Researcher: How does a nanobody grip a helical surface where leucines and aromatic rings lie among positively charged lysines? That is the problem at this site on translation initiation factor 2 subunit alpha (eIF2α) from Pyrococcus abyssi.

The target sequence is: AREYPEEGEFVVATVKRIHNYGAFLELDEYPGKEAFMHISEVASTWVRNIRDYLKEGQKVVAKVIRVDPRKGHIDLSLRRVTQQQRKAKLQEFKRAQKAENLLKLAAEKLGKDFETAWREVWVPLEEEWGEVYAAFEDAAKDGIDVLKGHVPDEWLPVLKEIIDNYVEVPTVTIDAEFEITVPKPNGVEIIKEALIRARDRANKEKDVEVKFTYLGAPRYRIDITAPDYYKAEEVLESIAEEILRVIKEAGGEATLLRKEK

The starting nanobody is: QVQLQESGGGLVQAGGSLRLSCAASGDMFRTFAMGWYRQAPGKEREFVAAITSGGSTFYADSVKGRFTISRDNAKNTVYLQMNSLKPEDTAVYYCAADIGGYWAEDVLDQYDIWGQGTQVTVSS

Modeller: It has to cover the nonpolar patches, including the lysines' hydrocarbon stems, while leaving their charged tips near water or a polar partner. Every structure here, and the effect of every mutation, is computed rather than measured. Numbering runs sequentially along each chain, not by an antibody scheme, and each variant is compared with the working design, the best so far.

Researcher: In the binder's CDR3, Y102 rests against target K59, F93 and K94. What does Y102Q do?

Modeller: It is predicted to be neutral, so tyrosine stays. Glutamine trades the ring's contacts for a hydrogen bond to target Q97, while binder W103 settles against target V12 and K59, which may compensate.

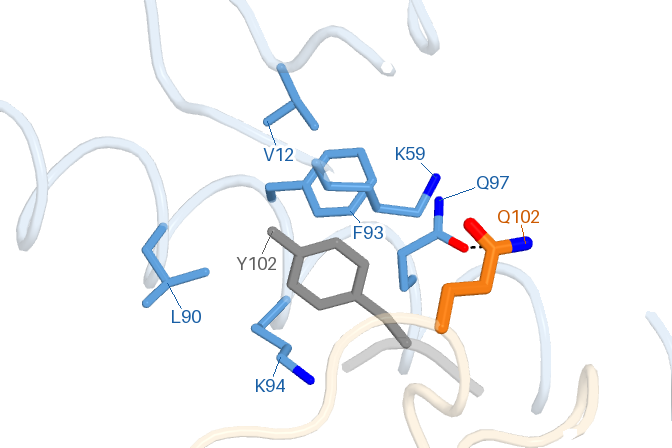
Y102Q near target K59, F93, K94 and Q97, with the old side chain gray, the new one orange and target residues blue. The close-ups each come from a single predicted structure, whose polar contacts are dashed; some don't hold up in repeat predictions, and the text doesn't count them.

Researcher: Binder G100 makes a backbone hydrogen bond to target N101. What about G100S?

Modeller: This variant is expected to be a stronger binder and becomes the working design. Serine keeps that bond and also touches target K94 and K98. It probably fills a small gap, and may make the loop less flexible.

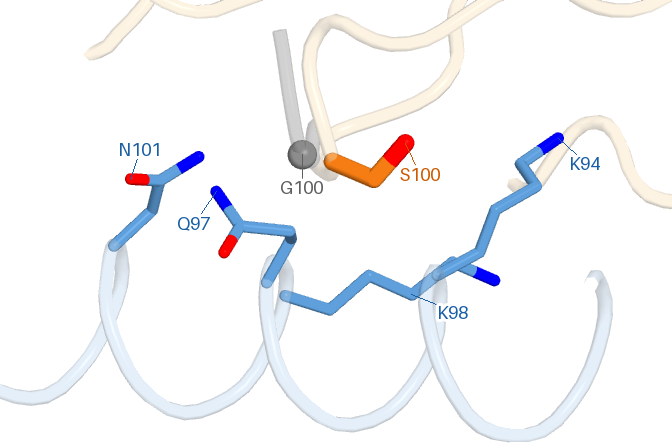
G100S beside target K94, K98 and N101.

Researcher: Further along CDR3, V107 touches target L90. How does V107F fare?

Modeller: Predicted binding is about the same, and valine is retained. The ring reaches target K87 and Q91 as well as L90, but binder D27 loses its hydrogen bonds to target Y166, possibly offsetting the gain.

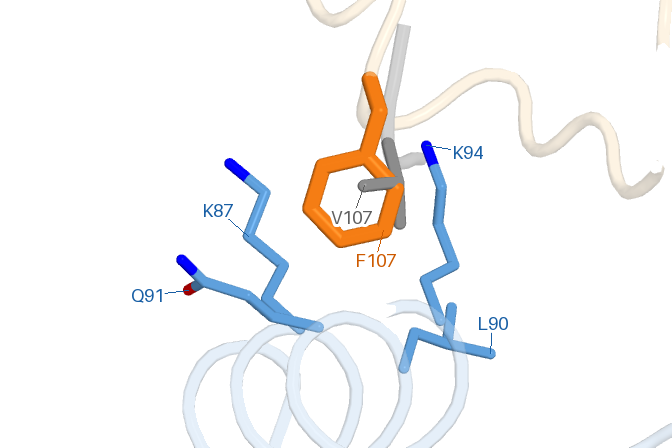
V107F with target K87, L90 and Q91.

Researcher: Binder S100 now lies against target K94 and K98 and bonds to N101. What happens with S100Q?

Modeller: It is predicted to bind far worse, so serine remains. No reliable bound arrangement emerges, leaving no new contacts to interpret. Since glycine and serine are both accommodated, glutamine is plausibly too large for the space.

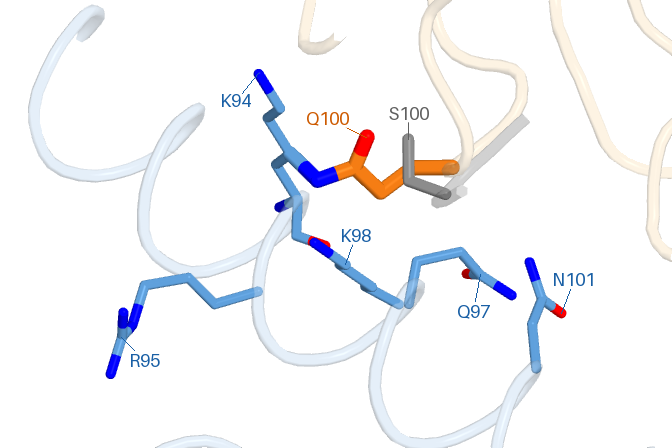
S100Q amid target K94, Q97, K98 and N101.

Researcher: I113, at the end of CDR3, has no consistent contact with the target. What comes of I113W?

Modeller: The mutation is predicted to boost binding and is carried forward. Tryptophan lies against target Y166 and hydrogen-bonds to E168, suggesting that its long ring system, with its NH donor, spans a gap isoleucine cannot. Nearby, binder F32 leaves target Y166, and binder Q1 replaces V2 in pairing with the backbone of target N165.

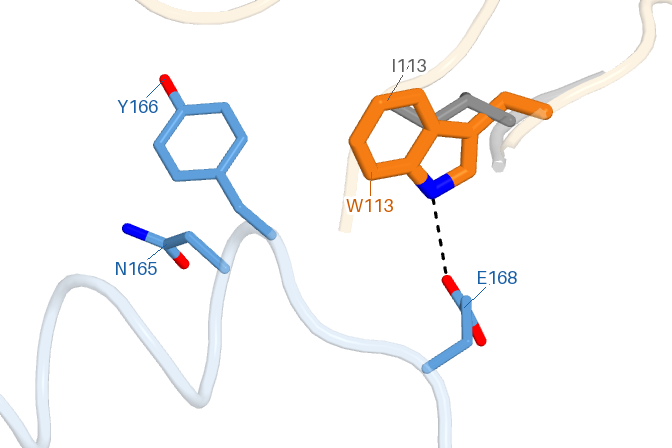
I113W alongside target N165, Y166 and E168.

Researcher: L108 in CDR3 also lacks a lasting partner on the target. And L108D?

Modeller: The predicted effect is neutral, and leucine stays. Aspartate forms a salt bridge with target K87, but that attraction may only repay the cost of drawing both charges away from water.

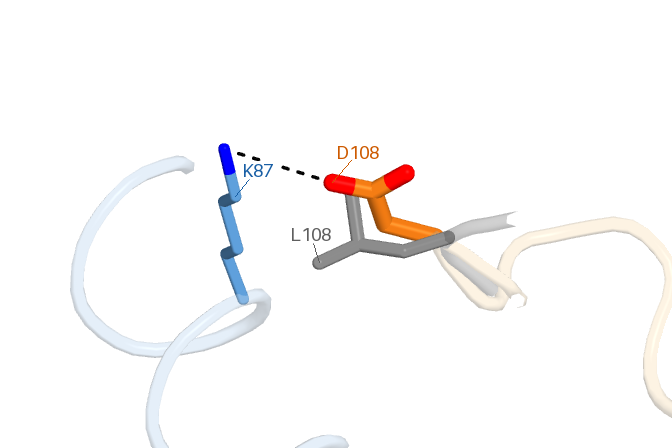
L108D next to target K87.

Researcher: Binder I99 touches target K98, L102 and Y166, with a backbone hydrogen bond to N101. How does I99F compare?

Modeller: It is a slightly poorer predicted binder and is set aside. Phenylalanine keeps the contacts with target K98, L102 and N101 but meets Y133 instead of Y166. The broad, rigid ring may fit this nonpolar patch a little less comfortably.

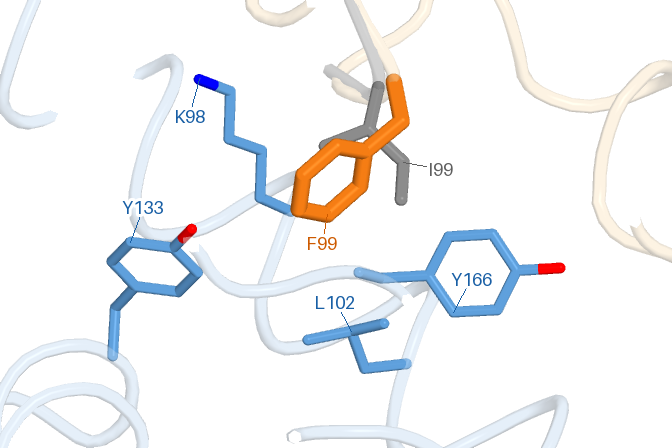
I99F among target K98, L102, Y133 and Y166.

Researcher: Its CDR3 neighbor D98 forms a salt bridge with target K94. What does D98E change?

Modeller: Little in predicted binding, so aspartate is kept. The longer glutamate pairs with both K94 and K98 on the target, but binder V107 loses target L90, and other loop contacts shift. These changes may roughly cancel.

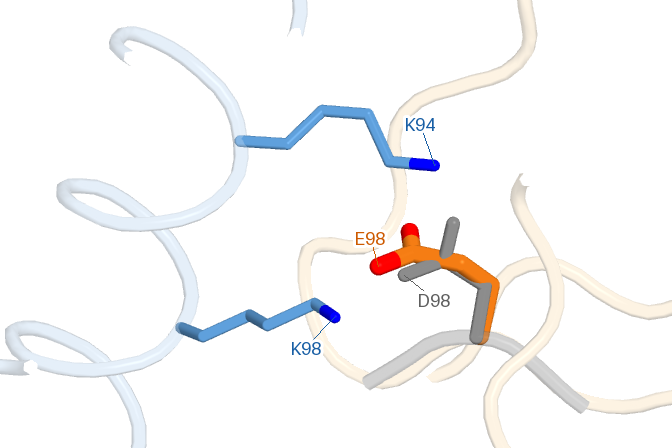
D98E with target K94 and K98.

Researcher: Back at binder I99, which lies against target K98, L102 and Y166, what does I99L do?

Modeller: It is predicted to be beneficial and joins the working design. Leucine retains target K98, L102 and the bond to N101, though not Y166, while binder Y102 gains a backbone hydrogen bond to target K94. Shape is the likely explanation: leucine branches farther from the backbone than isoleucine, without phenylalanine's bulk, and may let the loop sit more easily.

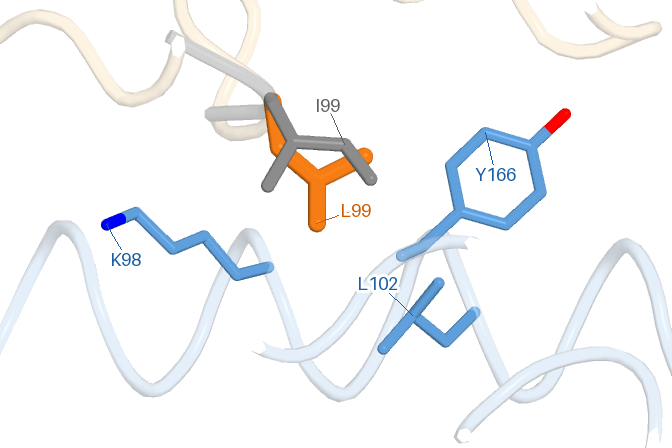
I99L beside target K98, L102 and Y166.

Researcher: In CDR1, D27 has a salt bridge to target K109 and hydrogen bonds to Y166. What about D27V?

Modeller: The variant is expected to bind about equally well, and aspartate stays. Valine keeps only the backbone bond to target Y166. Either the lost interactions contribute little, or new ones elsewhere, such as binder D109 pairing with target K87, make up for them.

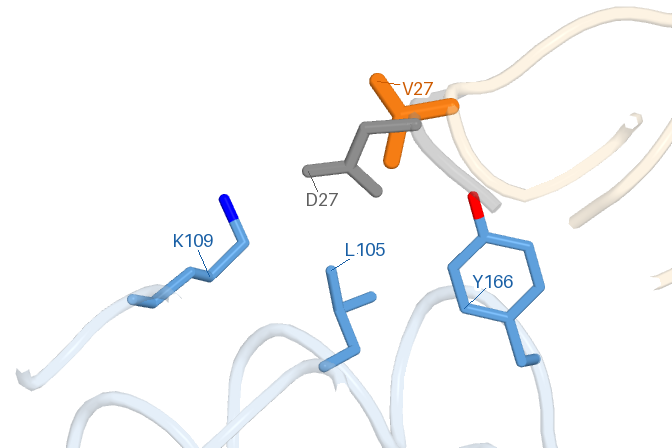
D27V near target L105, K109 and Y166.

Researcher: A104 in CDR3 touches target L90. How does A104Y turn out?

Modeller: It is predicted to be neutral and is not adopted. Tyrosine spreads across target K59, L90, F93 and K94, while the backbone hydrogen bonds from binder Y102 to target K94 and from binder E105 to target R86 disappear. The added coverage seems to come at a price.

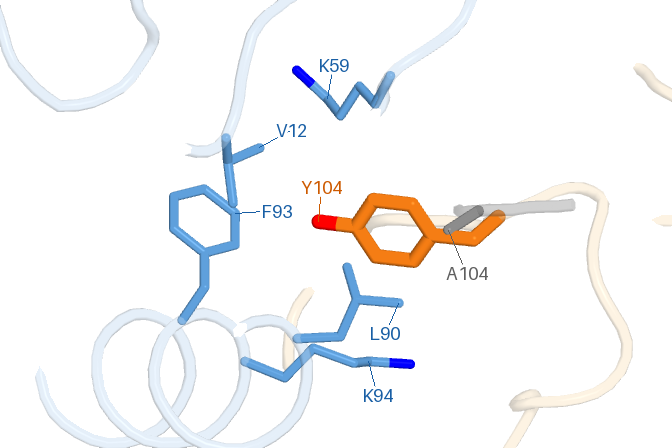
A104Y with target K59, L90, F93 and K94.

Researcher: And A104F, replacing the same alanine beside target L90?

Modeller: This one is predicted to bind better and becomes the working design. Phenylalanine covers the same target residues as tyrosine without sacrificing those hydrogen bonds, and binder D98 gains a salt bridge to target K98. The rings differ only by a hydroxyl, so I infer that this polar group is awkward to accommodate here.

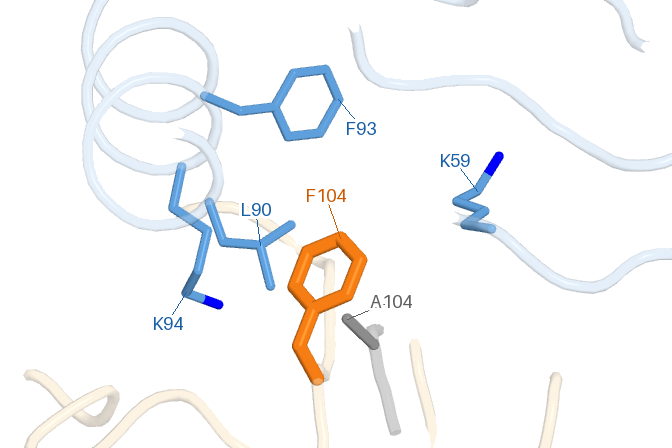
A104F with target K59, L90, F93 and K94.

Researcher: Binder V107 still leans on target L90. What is the effect of V107E?

Modeller: Predicted binding hardly moves, so valine remains. Glutamate keeps target L90 and adds a salt bridge to R86, but binder D98 and S100 both lose contact with target K98. One charge pair may simply be replacing another.

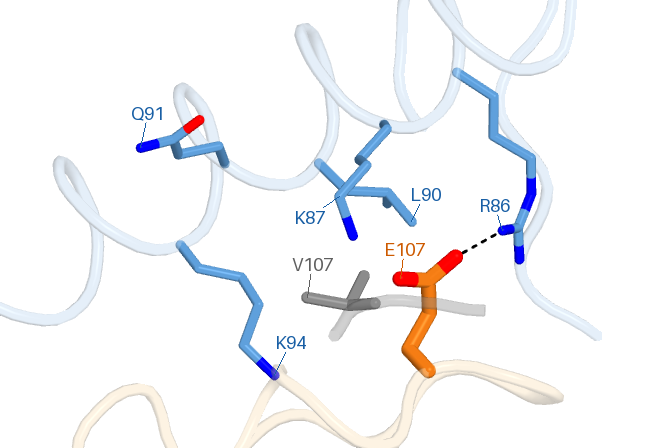
V107E beside target R86 and L90.

Researcher: D112 in CDR3 forms a salt bridge with target K98. What follows from D112Q?

Modeller: It is expected to be neither a stronger nor a weaker binder, and aspartate is retained. Glutamine only grazes target K98 and E168. Binder D98 also loses its bridge to target K98, and binder W113 its bond to target E168. Gains elsewhere, including binder R30 pairing with target E108, might compensate, but the contacts do not clearly explain the result.

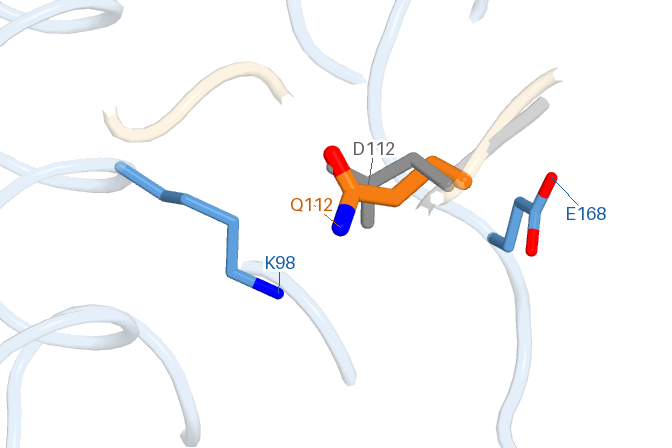
D112Q near target K98 and E168.

Researcher: Which design comes out best overall?

Modeller: The one carrying G100S, I113W, I99L and A104F, all in CDR3. It is predicted to bind far better than the start, and its interface is modelled with confidence.

Its sequence is: QVQLQESGGGLVQAGGSLRLSCAASGDMFRTFAMGWYRQAPGKEREFVAAITSGGSTFYADSVKGRFTISRDNAKNTVYLQMNSLKPEDTAVYYCAADLSGYWFEDVLDQYDWWGQGTQVTVSS

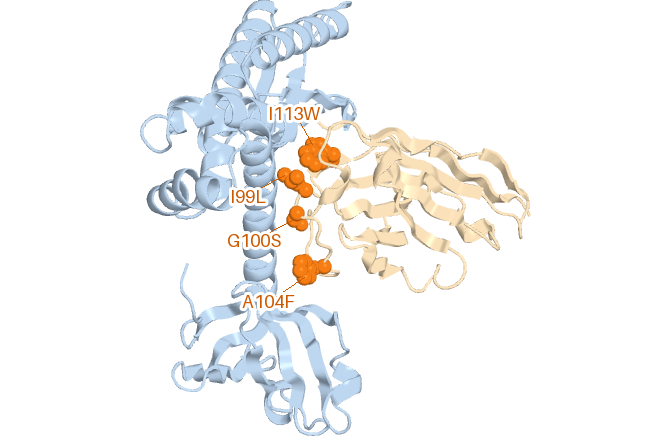
The whole complex, with the target pale blue, the binder pale orange and the side chains that differ from the start shown as orange spheres.

Researcher: So what does this target want from a binder?

Modeller: The predictions favor well-fitted, mostly nonpolar side chains along CDR3. That means leucine at 99 against target K98 and L102, a small serine at 100 beside target K94 and K98, phenylalanine at 104 over target K59, L90, F93 and K94, and tryptophan at 113 reaching target Y166 and E168. Binder M28 in CDR1 also covers target L102, L105 and Y166, though no variant tests it.

Around these, binder aspartates 27, 98, 106 and 112 meet the target's positive charges. Yet mutations that introduce or remove a salt bridge at the mutated position leave predicted binding about the same, as do the substitutions tried at 102 and 107. The predictions argue strongly against glutamine at 100, and probably other long side chains there, and mildly against phenylalanine at 99. At 104, they favor the ring without a hydroxyl.